The starting design was a 121-residue nanobody, modelled against a helical surface of an HPt domain-containing protein from Flavobacteriaceae.

Target: MEQPNLNYVHKLADGNTEFLNQFISIIKSEFPEENETYINAVNAKDNKASAEIVHKLKHKFNILGLEKAYGLAVTYEEQLLKGTYDLHTEFKLILEKITTYLKTI

Starting nanobody: QVQLVESGGGLVQAGGSLRLSCAASGYISDSYLMGWFRQAPGKEREGVAAMSLTGGGTLYADSVKGRFTISRDKGKNTVYLQMDSLKPEDTATYYCAALAPSSDFEARFQWGQGTQVTVSS

Predicted starting complex, target first:
């Protein structure tokens, strides 16, 4: 089971502690709003809005080293455009894992 | 693949200003981060400024905070770097970069060809 991590963020910062801290801060500030947007869009069964926010959220999966979750998000985005929500429960669990992780950094 | 073209470099005296542009050809909506890096002769490439394309958050190297401003033209796939109060130590080749999704960590950045900025004393 993959876990969120900052390995990629550390490579981007390349030893610059302030760059690292600012990048972490951006992730921490953006993710809760994106998470809330996802829940609201799915609750409304708004296919386009749900796909759009999943598209944005998969970037957070990528930067946090969640490669399997990124692949799931690509598939889920396509399903949402067709009105299929079958991956919602699995996707929500990934968002909860990220939420918990971001509290520890 | 995204292709990135930098422009706006040149020769300027210390204290002057330049505005760099990075035009992206292709579809950049899959990029999370776009930014500017620089490399002086004989030195390693270093990050200068970057911004999140999803939330608009920005980050800057300490050496440029308060002097450089990164921005984006939402309608034109273009990222800018406004460079004010330039110093001779800002002399470098400036590269635009876009972070794209990839399973290969080293292939995630797409790089432009670079534009030269020279700041004379």
């Amino acid at each position: 089971m993959e876990q969120p991590n900052l390995n990629y963020v550390h490579k981007l910062a390349d030893g610059n502690t302030e760059f690292l801290n600012q990048f972490i801060s951006i992730i921490k500030s953006e993710f809760p709003e994106e998470n809330e947007t996802y829940i609201n869009a799915v609750n409304a069964k708004d296919n386009k809005a749900s796909a759009e926010i999943v598209h944005k959220l998969k970037h957070k999966f990528n930067i946090l080293g969640l490669e399997k979750a990124y692949g799931l998000a690509v598939t889920y985005e396509e399903q949402l455009l067709k009105g299929t929500y079958d991956l919602h429960t699995e996707f929500k669990l990934i968002l909860e894992k990220i939420t918990t992780y971001l509290k520890t950094i | 693949q995204v292709q990135l073209v930098e422009s706006g470099g040149g020769l300027v005296q210390a204290g002057g200003s330049l505005r760099l542009s990075c035009a992206a050809s292709g579809y950049i909506s899959d990029s999370y981060l776009m930014g500017w890096f620089r490399q002086a002769p004989g030195k390693e490439r270093e990050g200068v400024a970057a911004m999140s394309l999803t939330g608009g958050g920005t980050l800057y190297a300490d050496s440029v905070k308060g002097r450089f401003t990164i921005s984006r033209d939402k309608g034109k796939n273009t990222v800018y770097l406004q460079m004010d109060s330039l110093k001779p130590e800002d002399t470098a080749t400036y590269y635009c970069a876009a972070l794209a999704p990839s399973s290969d960590f080293e292939a995630r950045f797409q790089w432009g060809q670079g534009t030269q900025v020279t700041v004379s004393s």

Numbering runs sequentially along each chain, without an antibody scheme. In CDR1, the binder's D30 lay against target H55, L33 against target F23, and Y32 against target F23, H59, K60 and I63. Binder Y32 and S52 both hydrogen-bonded to target E30, while L59 in CDR2 covered target F19, Q22, F23 and I26. CDR3 reached the target's Y8, K11, L12 and N62.

Every structure here, and every gain or loss in binding, was calculated rather than measured. Substitutions always refer to the binder, and each variant was compared with its parent, the best design up to that point.

L33Y+L99F reduced predicted binding. The parent's leucines had rested on target F23 and Y8, respectively. Larger, stiffer aromatics may have crowded the interface, but the variant had no reliable pose to check this against.

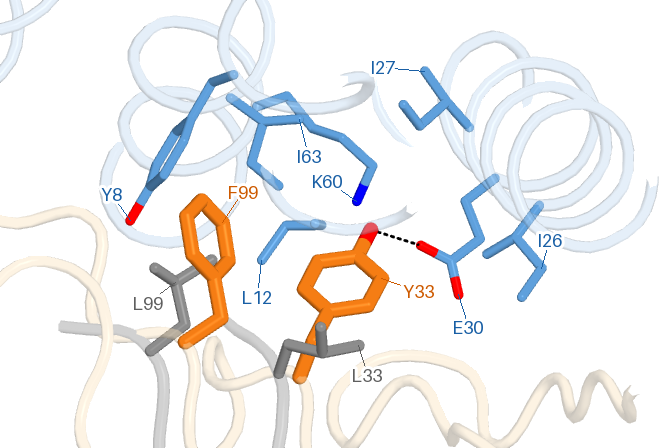
L33Y+L99F near target Y8, L12, I26 and I63, with old side chains in gray, new ones in orange and target residues in blue. Throughout, dashed lines are the polar contacts of just the one model drawn; the discussion ignores those that don't recur across predictions.

With T54S+E106G+A107P, the modelled interface improved greatly, and this became the parent. In CDR2, S54 traded threonine's packing on target K56 for a hydrogen bond to target E34. In CDR3, G106 gave up the salt bridge to target K11, while P107 settled against target Y8, N62 and I63, where alanine had made no steady contact. A flexible glycine beside a rigid proline may have reseated the loop, though the credit belonged to the whole set.

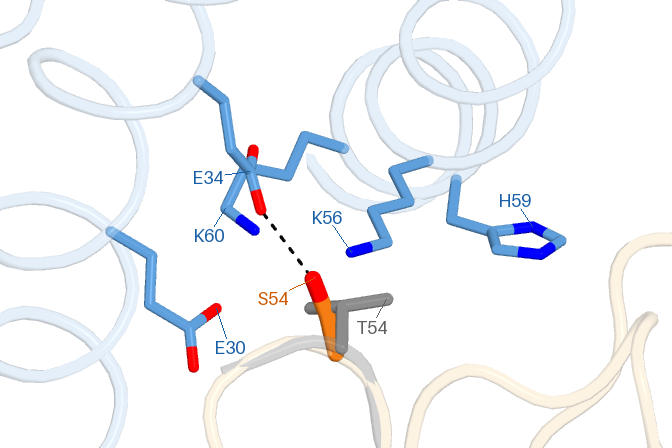
T54S with target E30, E34 and K56.

S31L+S54R+G56H was predicted to be severely damaging. Arginine replaced the serine bonded to target E34, and the other changes added bulk where the parent only grazed target H59 and E30. No dependable pose emerged, leaving the cause open.

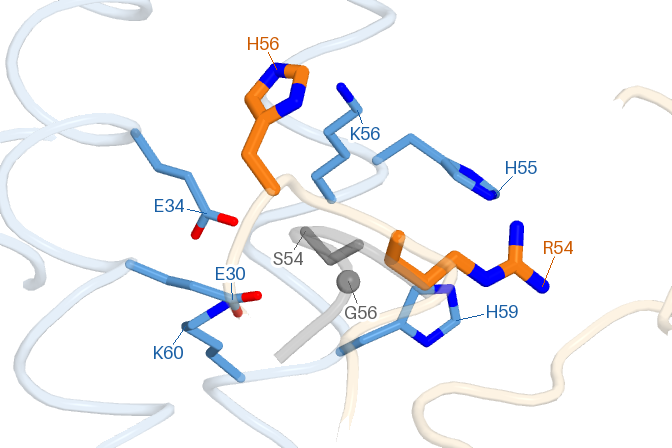
S54R+G56H near target E30, E34, K56 and H59.

Predicted affinity rose with A100I+D104G, and both substitutions were kept. Position 100 made no steady contact before or after. G104 gained a backbone hydrogen bond to target E67, so removing a negative charge may have let CDR3 approach that glutamate. Elsewhere, binder K65 lost a salt bridge to target E18.

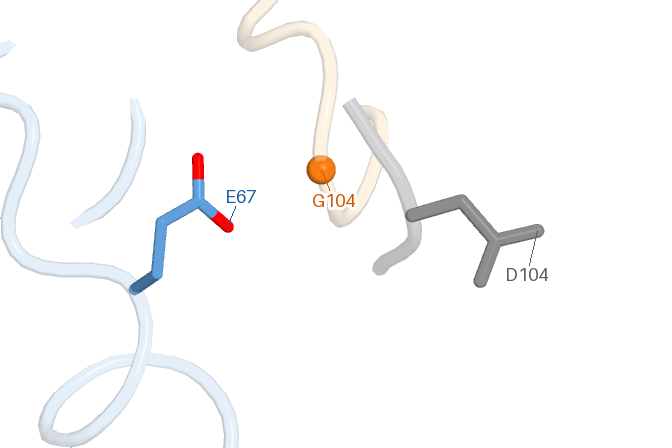
D104G with target E67.

F105V+P107W made the modelled interface deteriorate sharply. V105 packed on target E67, which phenylalanine had only brushed, but W107 lost proline's contact with target Y8. Binder P101 also came away from target H59 and N62, suggesting a disturbance along the loop.

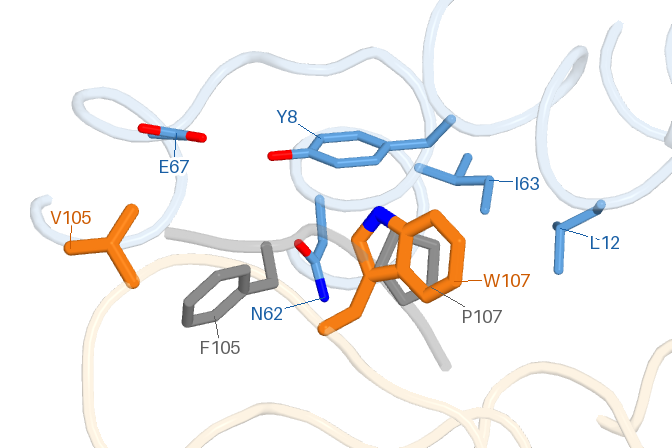
F105V+P107W with target Y8, N62, I63 and E67.

For S29D+S52A, predicted binding was greatly reduced. The parent's S29 had bonded to target H55 through its backbone, and S52 to target E30. Alanine has no hydroxyl to donate that second bond, a plausible cost, although no trustworthy pose was obtained.

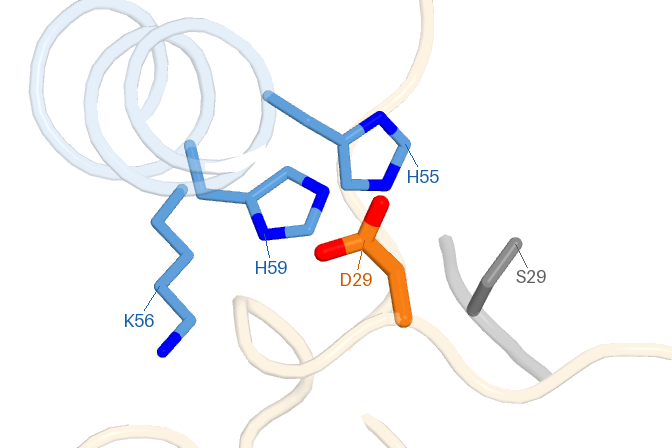
S29D, laid onto the parent's pose, near target H55, K56 and H59.

S52D+T58E brought a steep fall in predicted affinity, again without a reliable pose. T58 had only skimmed target Q22 and I26. Aspartate at 52 replaced the hydrogen-bond donor to target E30 with a like charge, which would be expected to repel it.

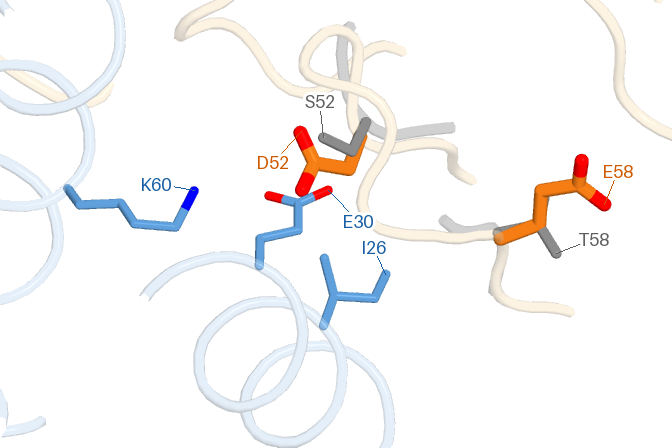
S52D+T58E, laid onto the parent's pose, near target I26, E30 and K60.

G55N+P107Q was predicted to be highly damaging. N55 packed on target E30 but lost glycine's backbone bond to it, and binder S54 let go of target E34. The polar Q107 made a backbone bond to target Y8 while abandoning the hydrophobic target I63. Either loop could have been responsible.

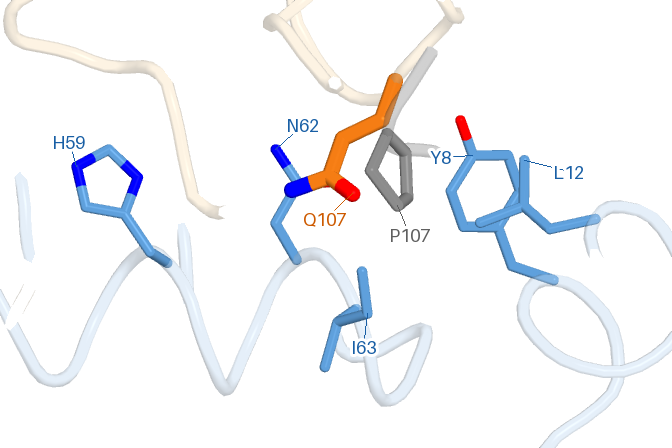
P107Q with target Y8, N62 and I63.

S31V+F109W was predicted to be advantageous and became the next parent. V31, like the serine, hardly reached target H59. W109 kept phenylalanine's contact with target L12 and extended to target F19, while binder P107 also gained target L12. Fuller coverage of this hydrophobic patch was the likeliest explanation, even though binder D30 and Y32 lost contacts with target H59.

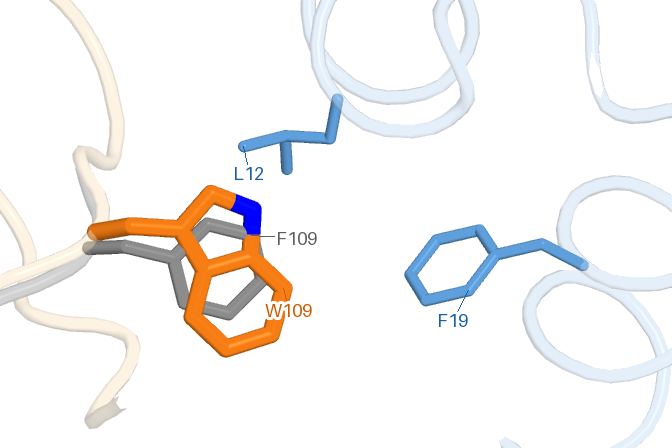
F109W with target L12 and F19.

Predicted affinity dropped heavily with S52T+G57A+P107L. T52 still bonded to target E30 and A57 gained packing on target I26, but L107 lost target Y8 and L12. The hydrogen bonds from binder Y32 and S54 to target E30 and E34 also disappeared, so modest-looking additions may have displaced several neighbors.

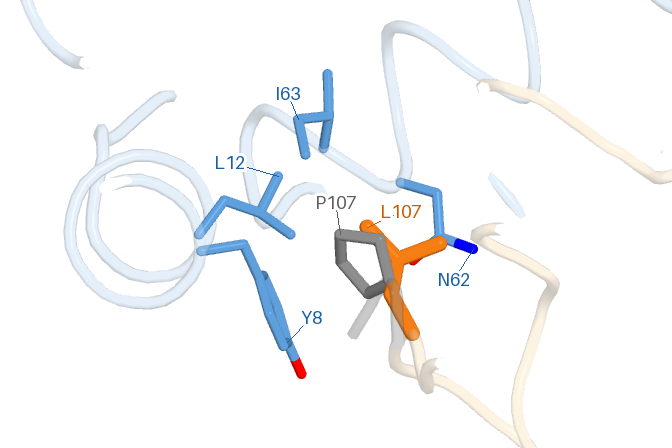
P107L with target Y8, L12, N62 and I63.

The modelled interface deteriorated markedly with S52G+S102E. E102 preserved serine's backbone bond to target N62, whereas G52 lost the hydrogen bond to target E30. That pointed toward the serine hydroxyl at 52, although a cost from the new charge could not be excluded.

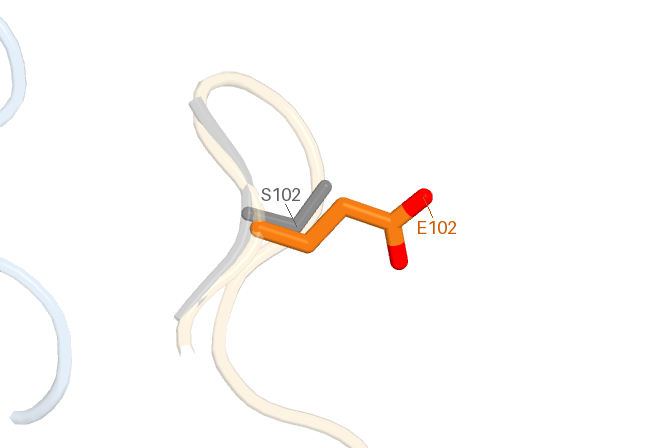
S102E, with no target residue close enough to be drawn.

S29L+Y32N+G56Q lowered predicted affinity. L29 kept the backbone bond to target H55 but no longer packed on it, and Q56 remained peripheral. N32 lost tyrosine's packing on target F23 and I63 and its bond to target E30. Asparagine was probably too short to span those hydrophobic and polar partners.

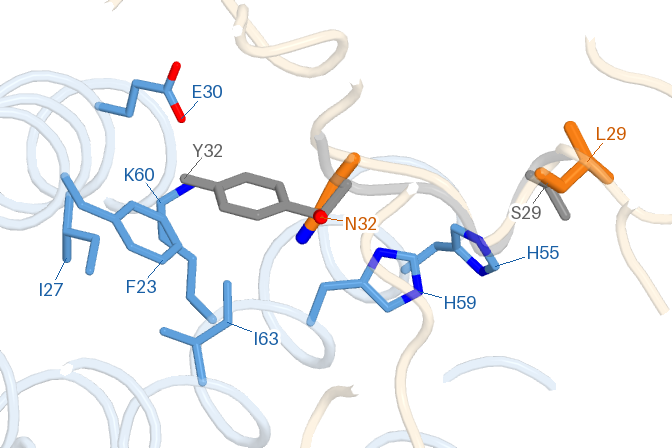
S29L+Y32N with target F23, E30, H55 and I63.

With S29G+L33I+P107F, predicted binding was much reduced. G29 retained only the backbone bond to target H55, and I33 still met target F23, though binder Y32 no longer did. F107 traded target Y8 and L12 for target H59, while binder P101 lost target H59 and N62, as if the larger ring had displaced it.

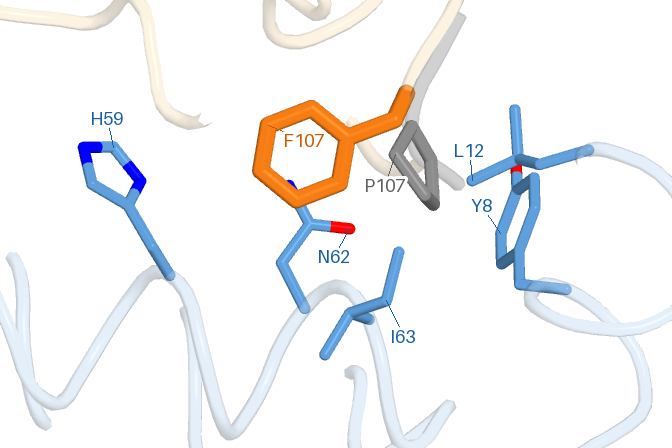
P107F with target Y8, L12, H59, N62 and I63.

G57Y+G104W was predicted to be damaging. Where glycine had made little contact, Y57 packed on target I26, S29 and E30 and bonded to target E33. However, W104 lost the backbone bond to target E67, and binder G106 lost its own to target Y8. The disruption in CDR3 may have outweighed the extra surface in CDR2.

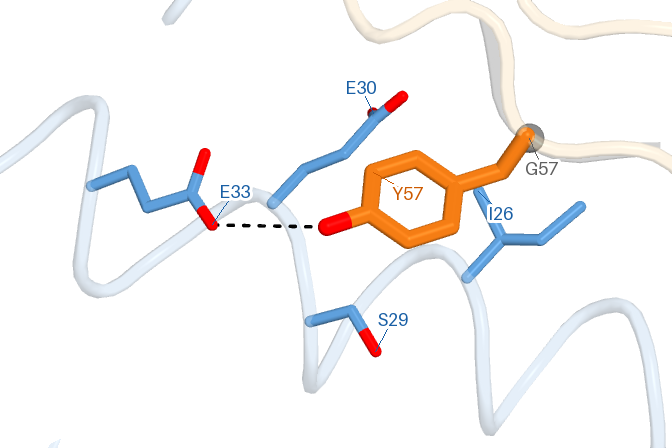
G57Y with target I26, S29, E30 and E33.

Predicted affinity fell for S54R+S103H+P107V. R54 exchanged the bond to target E34 for packing and a bond to the backbone at target K56. H103 lost serine's contact with target Y70, V107 lost target L12, and binder G104 released target E67. Arginine could evidently be accommodated at 54, so it was unlikely to explain the earlier loss of a pose by itself.

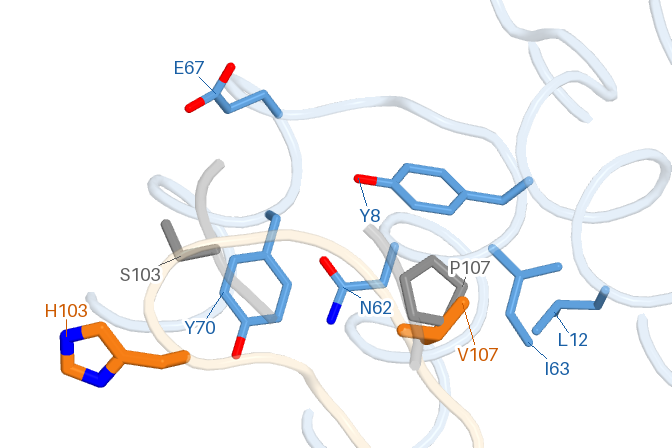
S103H+P107V with target L12, E67 and Y70.

G55Y+P107I caused a large deterioration of the modelled interface. I107 reached the same target residues as proline. Y55 spread over target E30, E33 and E34 but lost the backbone bond to E30, and binder Y32 and S54 lost their bonds to these acids too. An aromatic ring seemed a poor replacement for that network, though proline's rigidity may also have been missed.

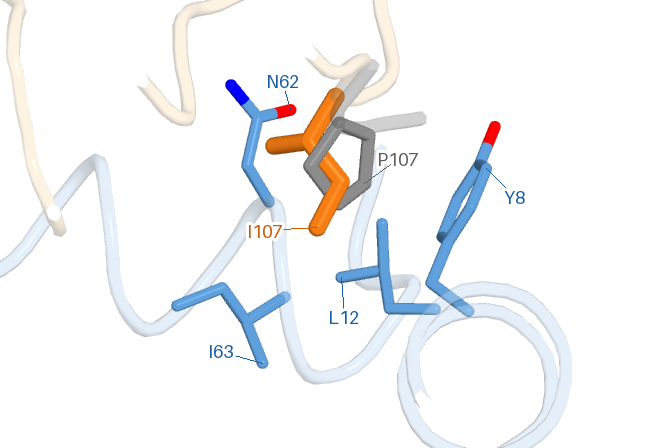
P107I with target Y8, L12, N62 and I63.

For D30E+L59G, predicted affinity fell a long way. The longer glutamate gained a hydrogen bond to target H59, but glycine removed leucine's packing across target F19, Q22, F23 and I26. Binder Y32 also lost target F23. Uncovering this largely hydrophobic surface probably cost more than the new bond returned.

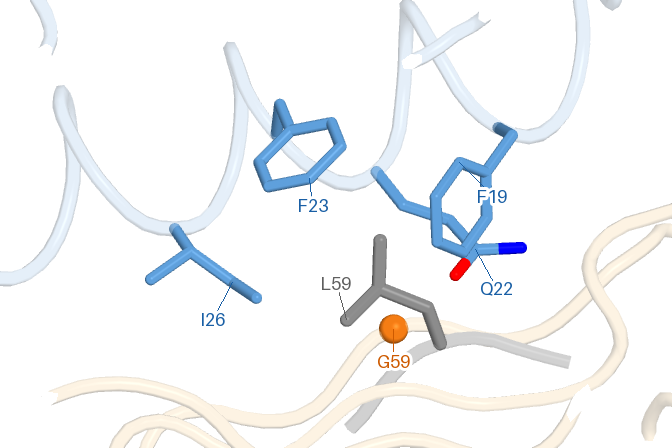
L59G with target F19, Q22, F23 and I26.

V31H+P101Y+W109L left predicted binding far below the parent's. H31 stayed marginal, Y101 lost proline's contact with target H59, and L109 kept target L12 but no longer reached target F19. The backbone bonds from binder G104 and G106 went too, consistent with a less well seated CDR3.

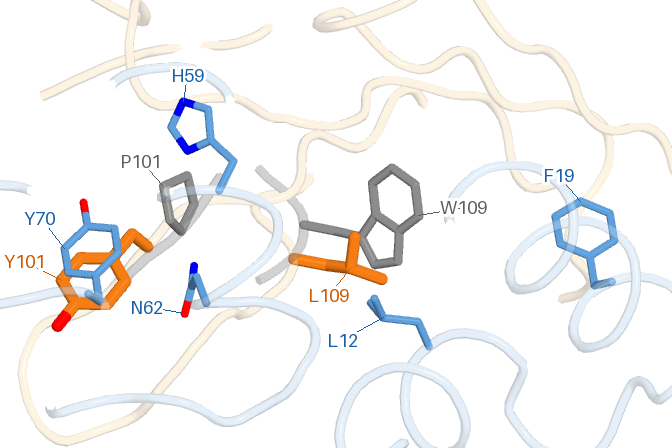
P101Y+W109L with target L12, F19, H59, N62 and Y70.

G56N+L99E was predicted to be very damaging. N56, like glycine, scarcely met target E30. E99 bonded to target Y8 and still touched target L12, but lost leucine's contact with target F23, as did binder Y32. Placing a carboxylate among hydrophobic residues probably carried a desolvation penalty that the hydrogen bond did not repay.

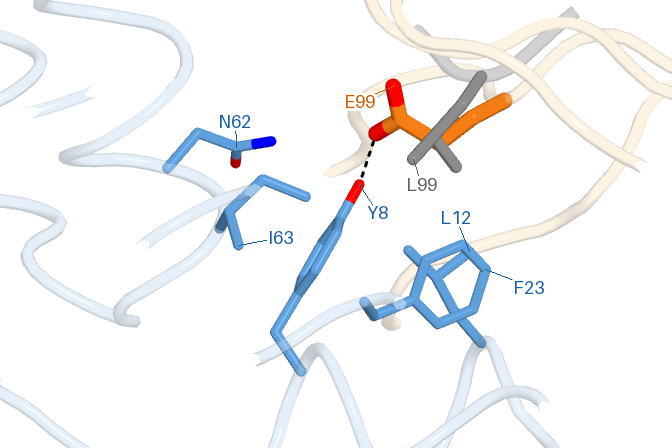
L99E with target Y8, L12 and F23.

The best design overall carried S31V+T54S+A100I+D104G+E106G+A107P+F109W. Its predicted binding was greatly improved over the start, and its interface was modelled with confidence.

Final nanobody: QVQLVESGGGLVQAGGSLRLSCAASGYISDVYLMGWFRQAPGKEREGVAAMSLSGGGTLYADSVKGRFTISRDKGKNTVYLQMDSLKPEDTATYYCAALIPSSGFGPRWQWGQGTQVTVSS

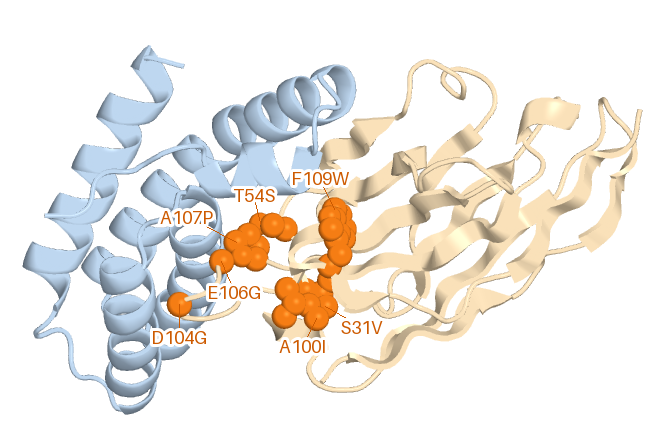
The final complex, with the target in pale blue, the binder in pale orange and side chains that differ from the start as orange spheres.

Because substitutions came in groups, preferences at single positions remain inferences. The predictions favored hydrophobic cover for target Y8, L12, F19, F23, I26 and I63, supplied by the binder's leucines at 33, 59 and 99, proline at 107 and tryptophan at 109. Binder Y32 linked that surface to the acidic patch at target E30 and E34, where the models favored small hydrogen-bond donors: serines at binder positions 52 and 54 and the backbone of G55.

In CDR3, they favored proline at 101 and serine at 103 against target Y70, with binder S102, G104 and G106 offering backbone bonds to target N62, E67 and Y8, respectively. Every variant replacing P107 fared worse, although each carried other changes. The predictions argued against adding acids near target E30 or the hydrophobic patch, shrinking binder Y32, L59 or W109, and putting bulk at binder positions 55 and 104, even when the variant gained contacts elsewhere.